Biochemist: Which surface of the target, uridine phosphorylase from Bacteroides pyogenes, does this nanobody cover?

Structural biologist: A stretch of loops near the N-terminus and a neighboring helical face. All structures and outcomes here are computed, and none is measured.

Biochemist: The target sequence is MPQNYIAMKKYFPSSELIINEDGSVFHLHLKPEMLADKVILVGDPGRVALVASHFENKECEVESREFKTITGTYKGKRITVVSTGIGCDNIDIVVNELDALANIDFGTREEKENFRQLELVRIGTCGGCNPTLR

The starting nanobody, numbered sequentially rather than by an antibody scheme, is QVQLQESGGGLVQAGGSLRLSCVASGRSVSELFMVWFRQAPGKERKFVAAIHRGWIKYAESVKGRFTISRDNAKNTVHLQMNSLKPEDTAVYYCHSFLSYFSPGYWGKGTQVTVSS

The predicted pose of the binder on its target:
Amino acid sequence: MPQNYIAMKKYFPSSELIINEDGSVFHLHLKPEMLADKVILVGDPGRVALVASHFENKECEVESREFKTITGTYKGKRITVVSTGIGCDNIDIVVNELDALANIDFGTREEKENFRQLELVRIGTCGGCNPTLR
Amino acid sequence: QVQLQESGGGLVQAGGSLRLSCVASGRSVSELFMVWFRQAPGKERKFVAAIHRGWIKYAESVKGRFTISRDNAKNTVHLQMNSLKPEDTAVYYCHSFLSYFSPGYWGKGTQVTVSS
């Protein structure tokens, strides 16, 4: 193992990343296959439903308290809409769990070789918060 | 800087109960991911339970027998362990972190020994 250090993928143990028994992330309750590359962040679950009312198809819908997610299709493009709730701490939770869903293999807990570029668009106001992906 | 101190370990007969406590300083437990791990002799540390802002997860091996809870006033997290089995014998560690992917803080551990 040490002689392959340069080629090693970063590993994320349970002390750094909590994954639920069903394979979903801790707060959002999303699984990797539920997440589109294009993601809209909104403030609350009601706004998720409003955005998703424009979707041609809905693949999934998940709700975990203030974190509601719908993935679907709009004009041929796959889109996920997620509510963040209020505050910078909530937004940090959402961004970090979306990053994990996109860029960590949940079976091995290793960083993927090919990073998936999420396109995040936020609709609404947040005092001084700006989500940043890896 | 977060410091963690576990207590409540001891020797107990199978089927018995123990209540572990982890007192935090430096930050409020209401802000922190608070996690219990355990390490049996000769084995790696294994996840037991976590709590963060009311979200809770248990390892399958302890689900239904262990309960994690938080007392914000005392800045303490508890692990109530019921129906203890010899395989629950381990050093139990409190672990805490503020955000994903950052290093956390570990307590010194407390020994739990379950005799048959």

The first step is W55S in CDR2. The tryptophan lies against target F26, H27, R65 and F67 and hydrogen-bonds to S64 and the H27 backbone. How does binding shift?

Structural biologist: Sharply downward, in the prediction, with no reliable docking. This sequence may depend on the ring's broad contact.

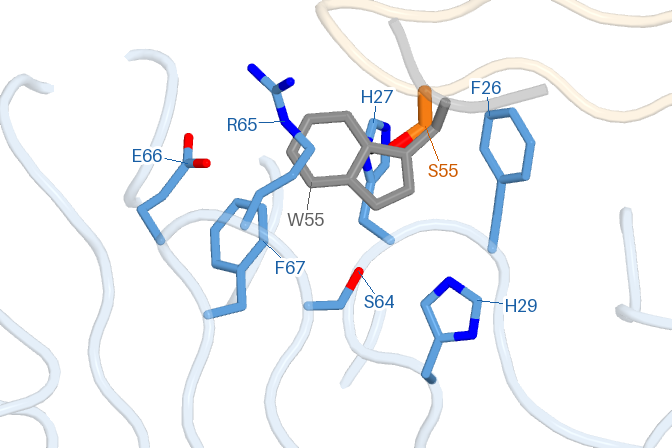
W55S near target F26, H27, R65 and F67, with the old side chain gray, the new one orange and target residues blue. Each close-up shows one of several predicted models, with close polar atoms joined by dashes; the discussion ignores those that don't recur across predictions.

Biochemist: Binder H52 touches target I93 and H27, hydrogen-bonding to the latter. Can I order H52S without losing binding?

Structural biologist: No, predicted binding falls steeply, and the placement becomes uncertain. Serine is probably too short to fill that space.

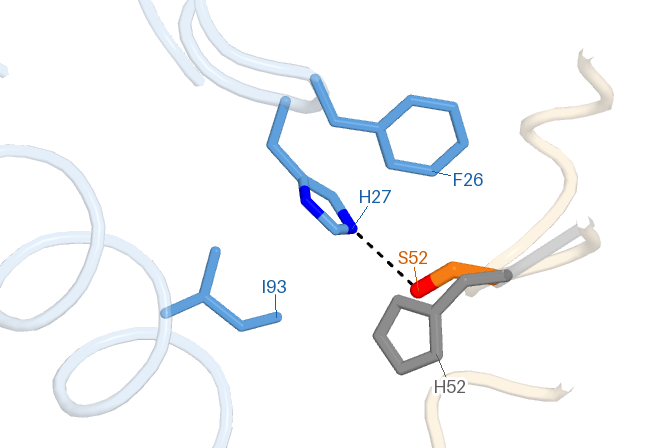
H52S beside target F26, H27 and I93.

Biochemist: Does E31R+S99K disrupt association? Neither binder residue has a stable contact.

Structural biologist: No, predicted association improves. R31 in CDR1 forms a salt bridge with target D89, while K99 in CDR3 grazes target D92 and N96. Positive charge plausibly suits this acidic patch, though neither mutation is isolated. This becomes the parent sequence.

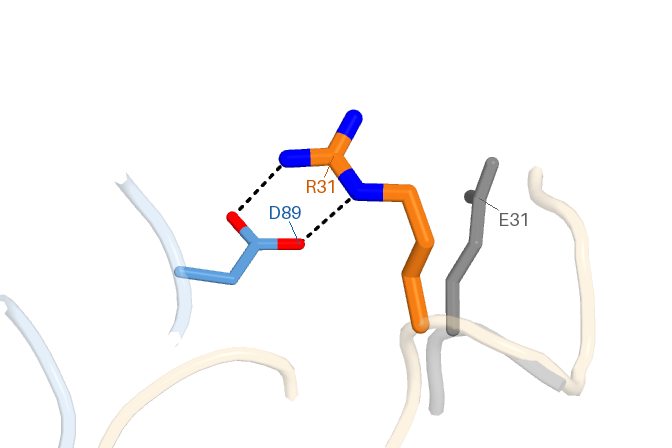
E31R beside target D89.

Biochemist: Binder K57 touches target I19, N20 and F26, bonding to the I19 backbone. Binder Y100 touches target L17, N96 and E97, bonding to E97. Is K57M+Y100R a good idea?

Structural biologist: A bad one: modelled binding collapses, leaving no trustworthy complex. Methionine cannot donate lysine's hydrogen bond, and arginine brings charge near a leucine. Either could be responsible.

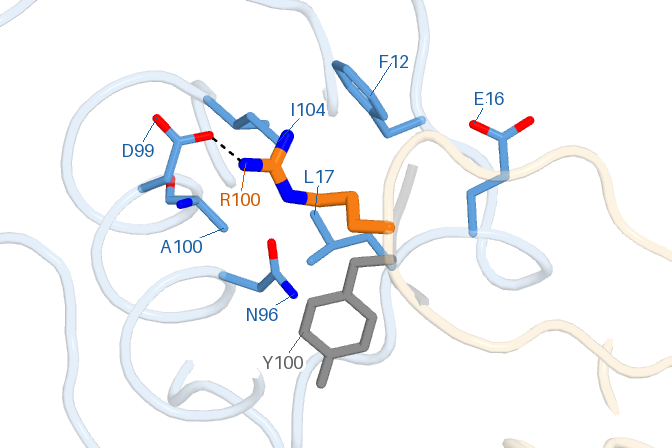
Y100R near target L17, N96 and A100.

Biochemist: Binder F97 in CDR3 rests on target S15, E16 and I18. Does F97I shift binding?

Structural biologist: Not appreciably, by prediction. Isoleucine keeps only I18, but binder V35 and F47 also reach that residue, perhaps compensating. The parent sequence stays.

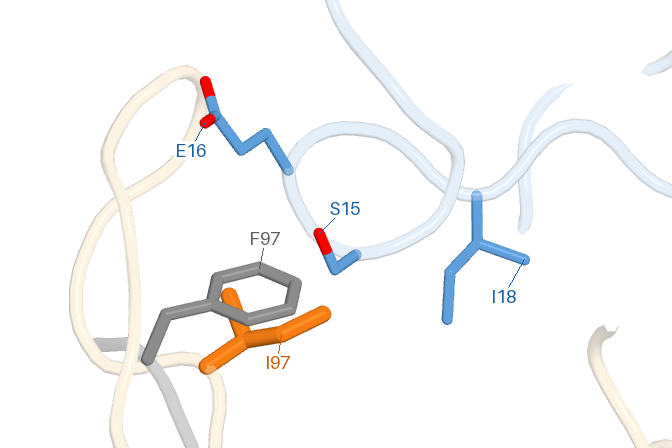
F97I beside target S15, E16 and I18.

Biochemist: Is K57Q+Y100V+P103F safe to order? Binder K57 and Y100 sit as before, and P103 brushes target S15 and E16.

Structural biologist: No, expect much weaker binding. Q57 loses the bond to target I19, V100 retains only target L17, and F103 finds no lasting partner. The lost polar contacts may matter, but the effects cannot be separated.

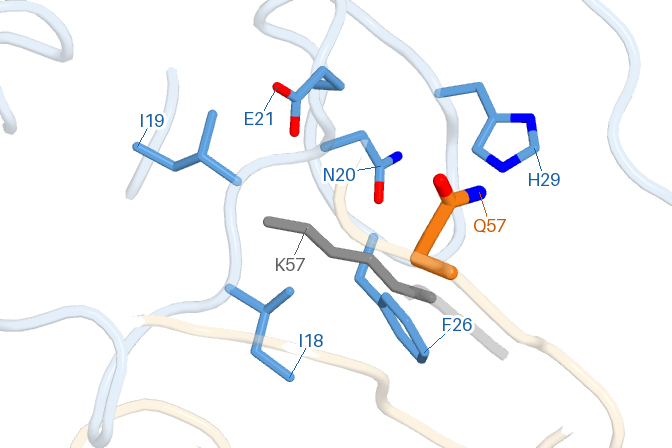
K57Q near target I19, N20 and F26.

Biochemist: In the current parent sequence, W55 covers target F26, H27, R65 and F67. Does W55S disrupt association here?

Structural biologist: No, this time the model favors association. Serine still touches target F26 and H27, and hydrogen-bonds to H27 and R65. The only difference from the first attempt is E31R+S99K, which may anchor the binder enough for a small polar residue to serve. W55S is carried forward.

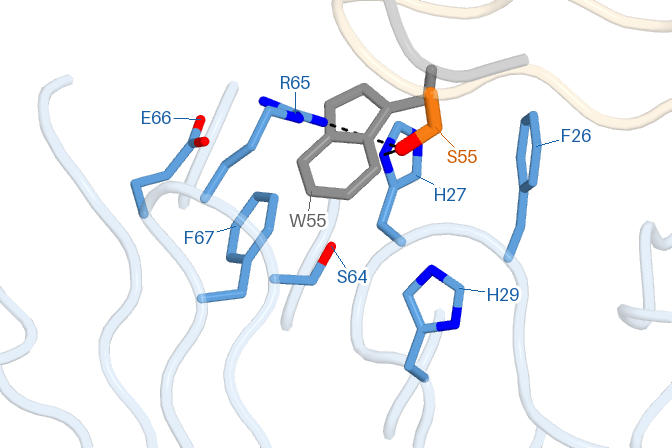
W55S near target F26, H27, R65 and F67.

Biochemist: Binder F33 contacts target I18 and F26, the G54 backbone bonds to target R65, and Y100 holds target L17, N96 and E97. Good idea or bad, F33I+G54L+Y100L?

Structural biologist: Bad; computed binding drops heavily, with no dependable binding mode. Removing two rings while crowding a glycine position offers several possible causes.

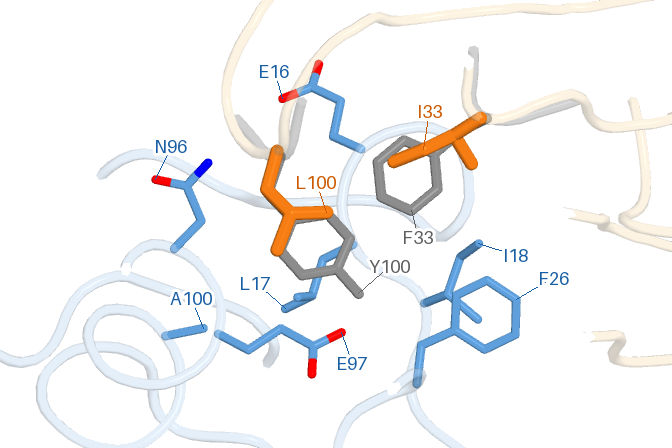
Y100L and F33I near target L17, I18, F26 and N96.

Biochemist: How does S55T+Y100M+F101L shift binding? Binder S55 and Y100 sit as just described. F101 touches target F12, A100, I104 and R134, and pairs backbones with E16.

Structural biologist: Upward, the prediction says. T55 keeps the bond to target H27 but loses that to R65. M100 lies against target L17, I18 and F26, and L101 adds L17 while leaving R134. Flexible aliphatic side chains may fit this hydrophobic patch well, though this step cannot apportion credit. All three enter the parent sequence.

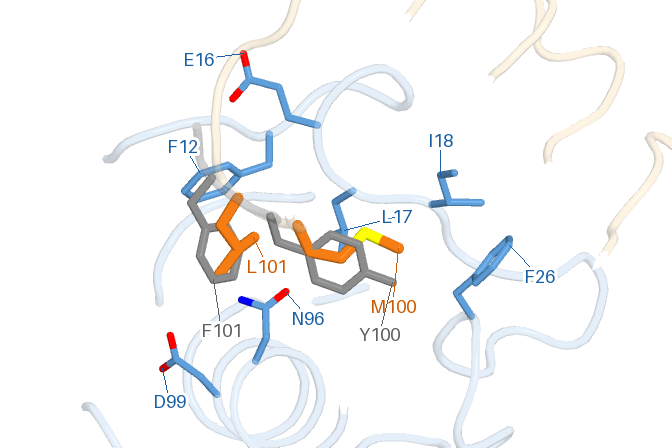
F101L and Y100M near target F12, L17, I18 and F26.

Biochemist: Binder H52 now touches target F26, H27 and I93, still bonding to H27. Could I order H52V without risk?

Structural biologist: No, binding is expected to fall a long way. Valine keeps F26 and H27 but loses I93 and the hydrogen bond, and binder T55 loses its H27 bond too. Together with the serine result, this suggests histidine's reach and polarity both count.

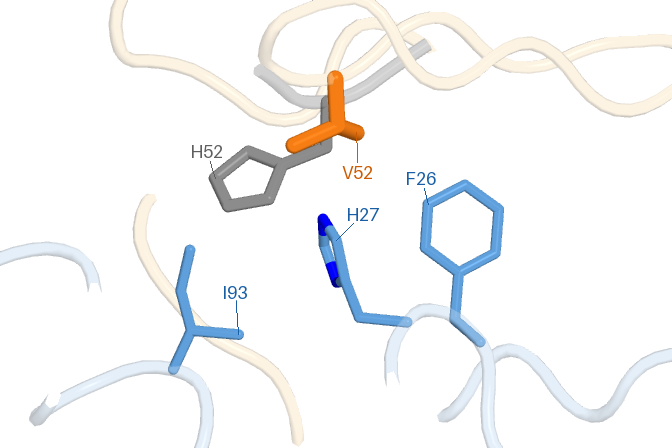
H52V beside target F26, H27 and I93.

Biochemist: Binder G54 bonds to target R65 through its backbone, and S102 skims target E16. Does G54P+S102G disrupt association?

Structural biologist: Yes, severely in the model, which finds no convincing arrangement. Proline might distort CDR2, or glycine loosen CDR3.

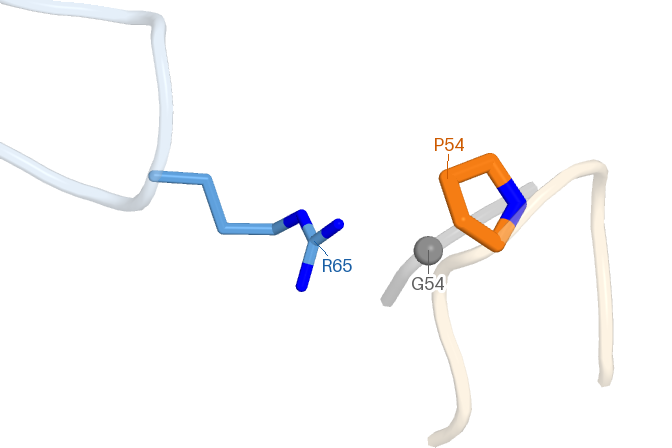
G54P beside target R65.

Biochemist: Binder L101 sits among target F12, L17, A100 and I104. Is L101F a good idea?

Structural biologist: No, predicted affinity drops. The ring keeps the backbone pairing with target E16 but trades L17 for D99. Leucine probably fits better, and so likely contributed to the earlier triple mutation's gain.

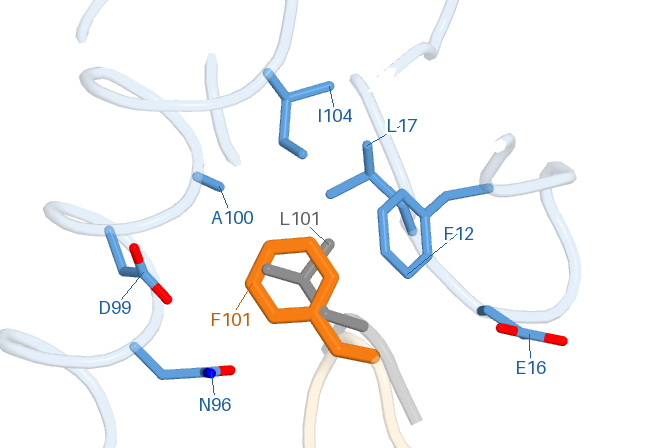
L101F near target F12, L17, D99 and I104.

Biochemist: Binder R53 has a salt bridge to target D89, and H95 touches target S15 and bonds to its backbone. Which way does R53S+H95Y move binding?

Structural biologist: Downward, as computed. Y95 preserves both S15 interactions, whereas S53 merely skirts target H27, R65, N90 and I93. The missing salt bridge is the likelier cause, though it isn't isolated.

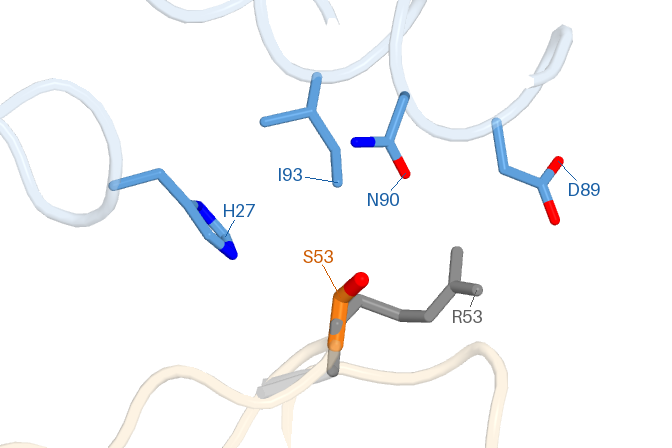
R53S near target H27, D89, N90 and I93.

Biochemist: Binder M100 lies on target L17, I18 and F26, with a backbone bond to N96. Can I order M100Y and keep binding?

Structural biologist: Yes, predicted binding holds steady. Tyrosine keeps the N96 bond and adds hydrogen bonds to the backbones of target I18 and F26, yet the contacts bring no clear gain. Methionine stays.

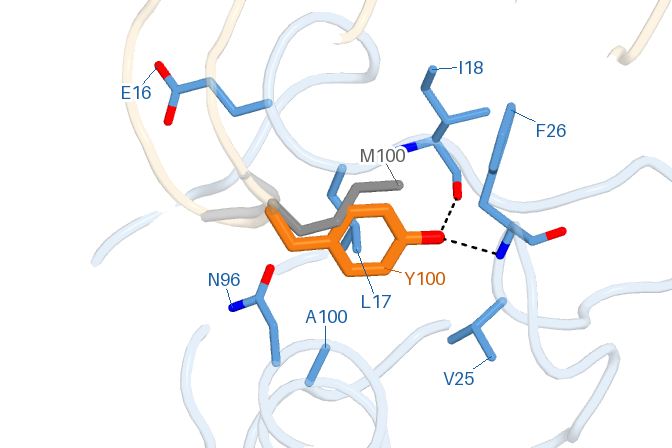
M100Y near target L17, I18, F26 and N96.

Biochemist: Does L101Y, in that site among target F12, L17, A100 and I104, disrupt association?

Structural biologist: Yes, modelled association weakens. Tyrosine hydrogen-bonds to target D99 and the A100 backbone but gives up L17. Again, a ring seems to fit less well.

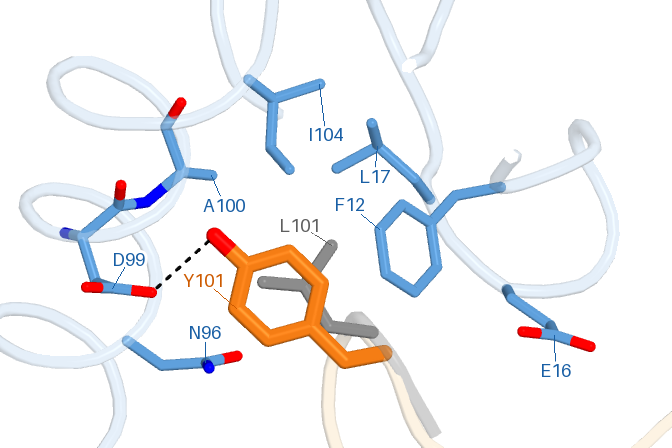
L101Y near target F12, L17, D99 and A100.

Biochemist: What about R31V+G54A+L101F, good or bad? Binder R31 pairs with target D89, G54 bonds to target R65, and L101 occupies the same hydrophobic site.

Structural biologist: Bad, with lower predicted affinity. V31 loses the salt bridge, and A54 touches R65 without the bond. F101 retains target L17 here, so that contact alone cannot explain the trend. Since L101F is unfavorable by itself, the other mutations' costs are unclear.

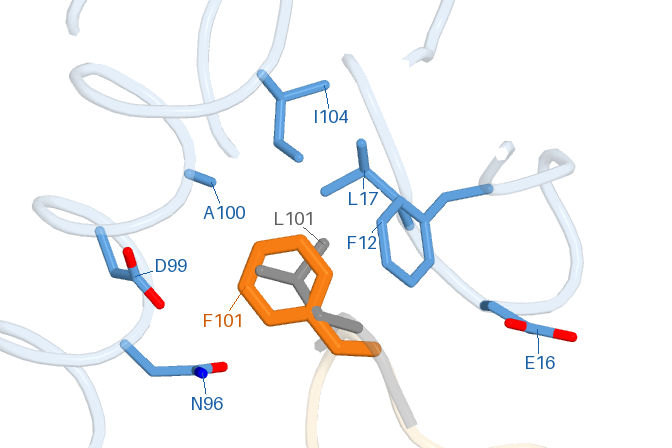
L101F near target F12, L17, D99 and I104.

Biochemist: Binder G54 has just that backbone bond to target R65. Does G54S shift binding?

Structural biologist: The prediction is essentially unchanged. Serine touches R65 and hydrogen-bonds to it, apparently an even exchange. The parent sequence keeps glycine.

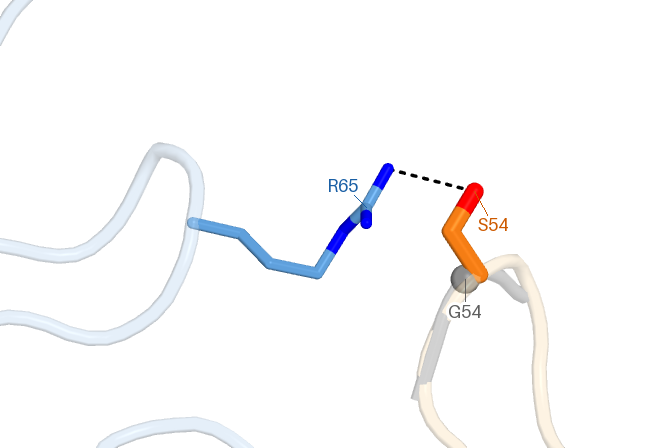
G54S beside target R65.

Biochemist: Binder A50 touches target F26, H95 holds target S15, and L101 nestles by target F12 and L17. Can I safely order A50V+H95K+L101N?

Structural biologist: No, expect a large loss of binding, with no credible complex. Asparagine in a hydrophobic site is one suspect, as are added bulk at 50 and charge at 95.

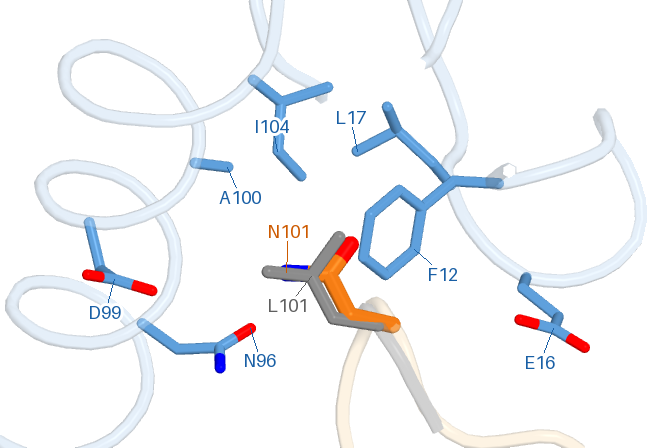
L101N near target F12, L17, A100 and I104.

Biochemist: Which design comes out best?

Structural biologist: The one carrying E31R+W55T+S99K+Y100M+F101L, whose interface is confidently modelled and predicted to be far better than the starting one. Its sequence is QVQLQESGGGLVQAGGSLRLSCVASGRSVSRLFMVWFRQAPGKERKFVAAIHRGTIKYAESVKGRFTISRDNAKNTVHLQMNSLKPEDTAVYYCHSFLKMLSPGYWGKGTQVTVSS

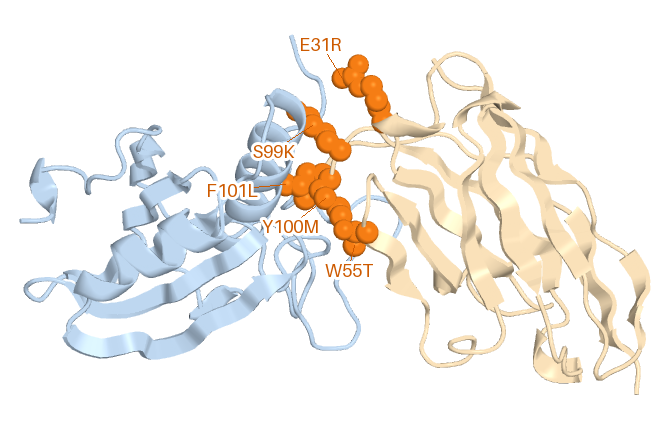
The final complex, with the target pale blue, the binder pale orange and side chains that differ from the start as orange spheres.

Biochemist: So what does this target want from a binder?

Structural biologist: The predictions favor histidine at binder position 52, against target F26, H27 and I93, and leucine at 101, among target F12, L17, A100 and I104. They also favor positive charge facing target D89, supplied by R31 and R53, though that evidence comes from combined mutations. Position 100 accepts methionine or tyrosine, 97 phenylalanine or isoleucine, and 54 glycine or serine. A small hydroxyl side chain suits 55, but serine helps only with R31 and K99 present.

They argue against shrinking H52 or putting a ring at 101. Less certainly, they discourage replacing K57 or placing leucine or proline at 54, since those mutations appear only in unfavorable combinations.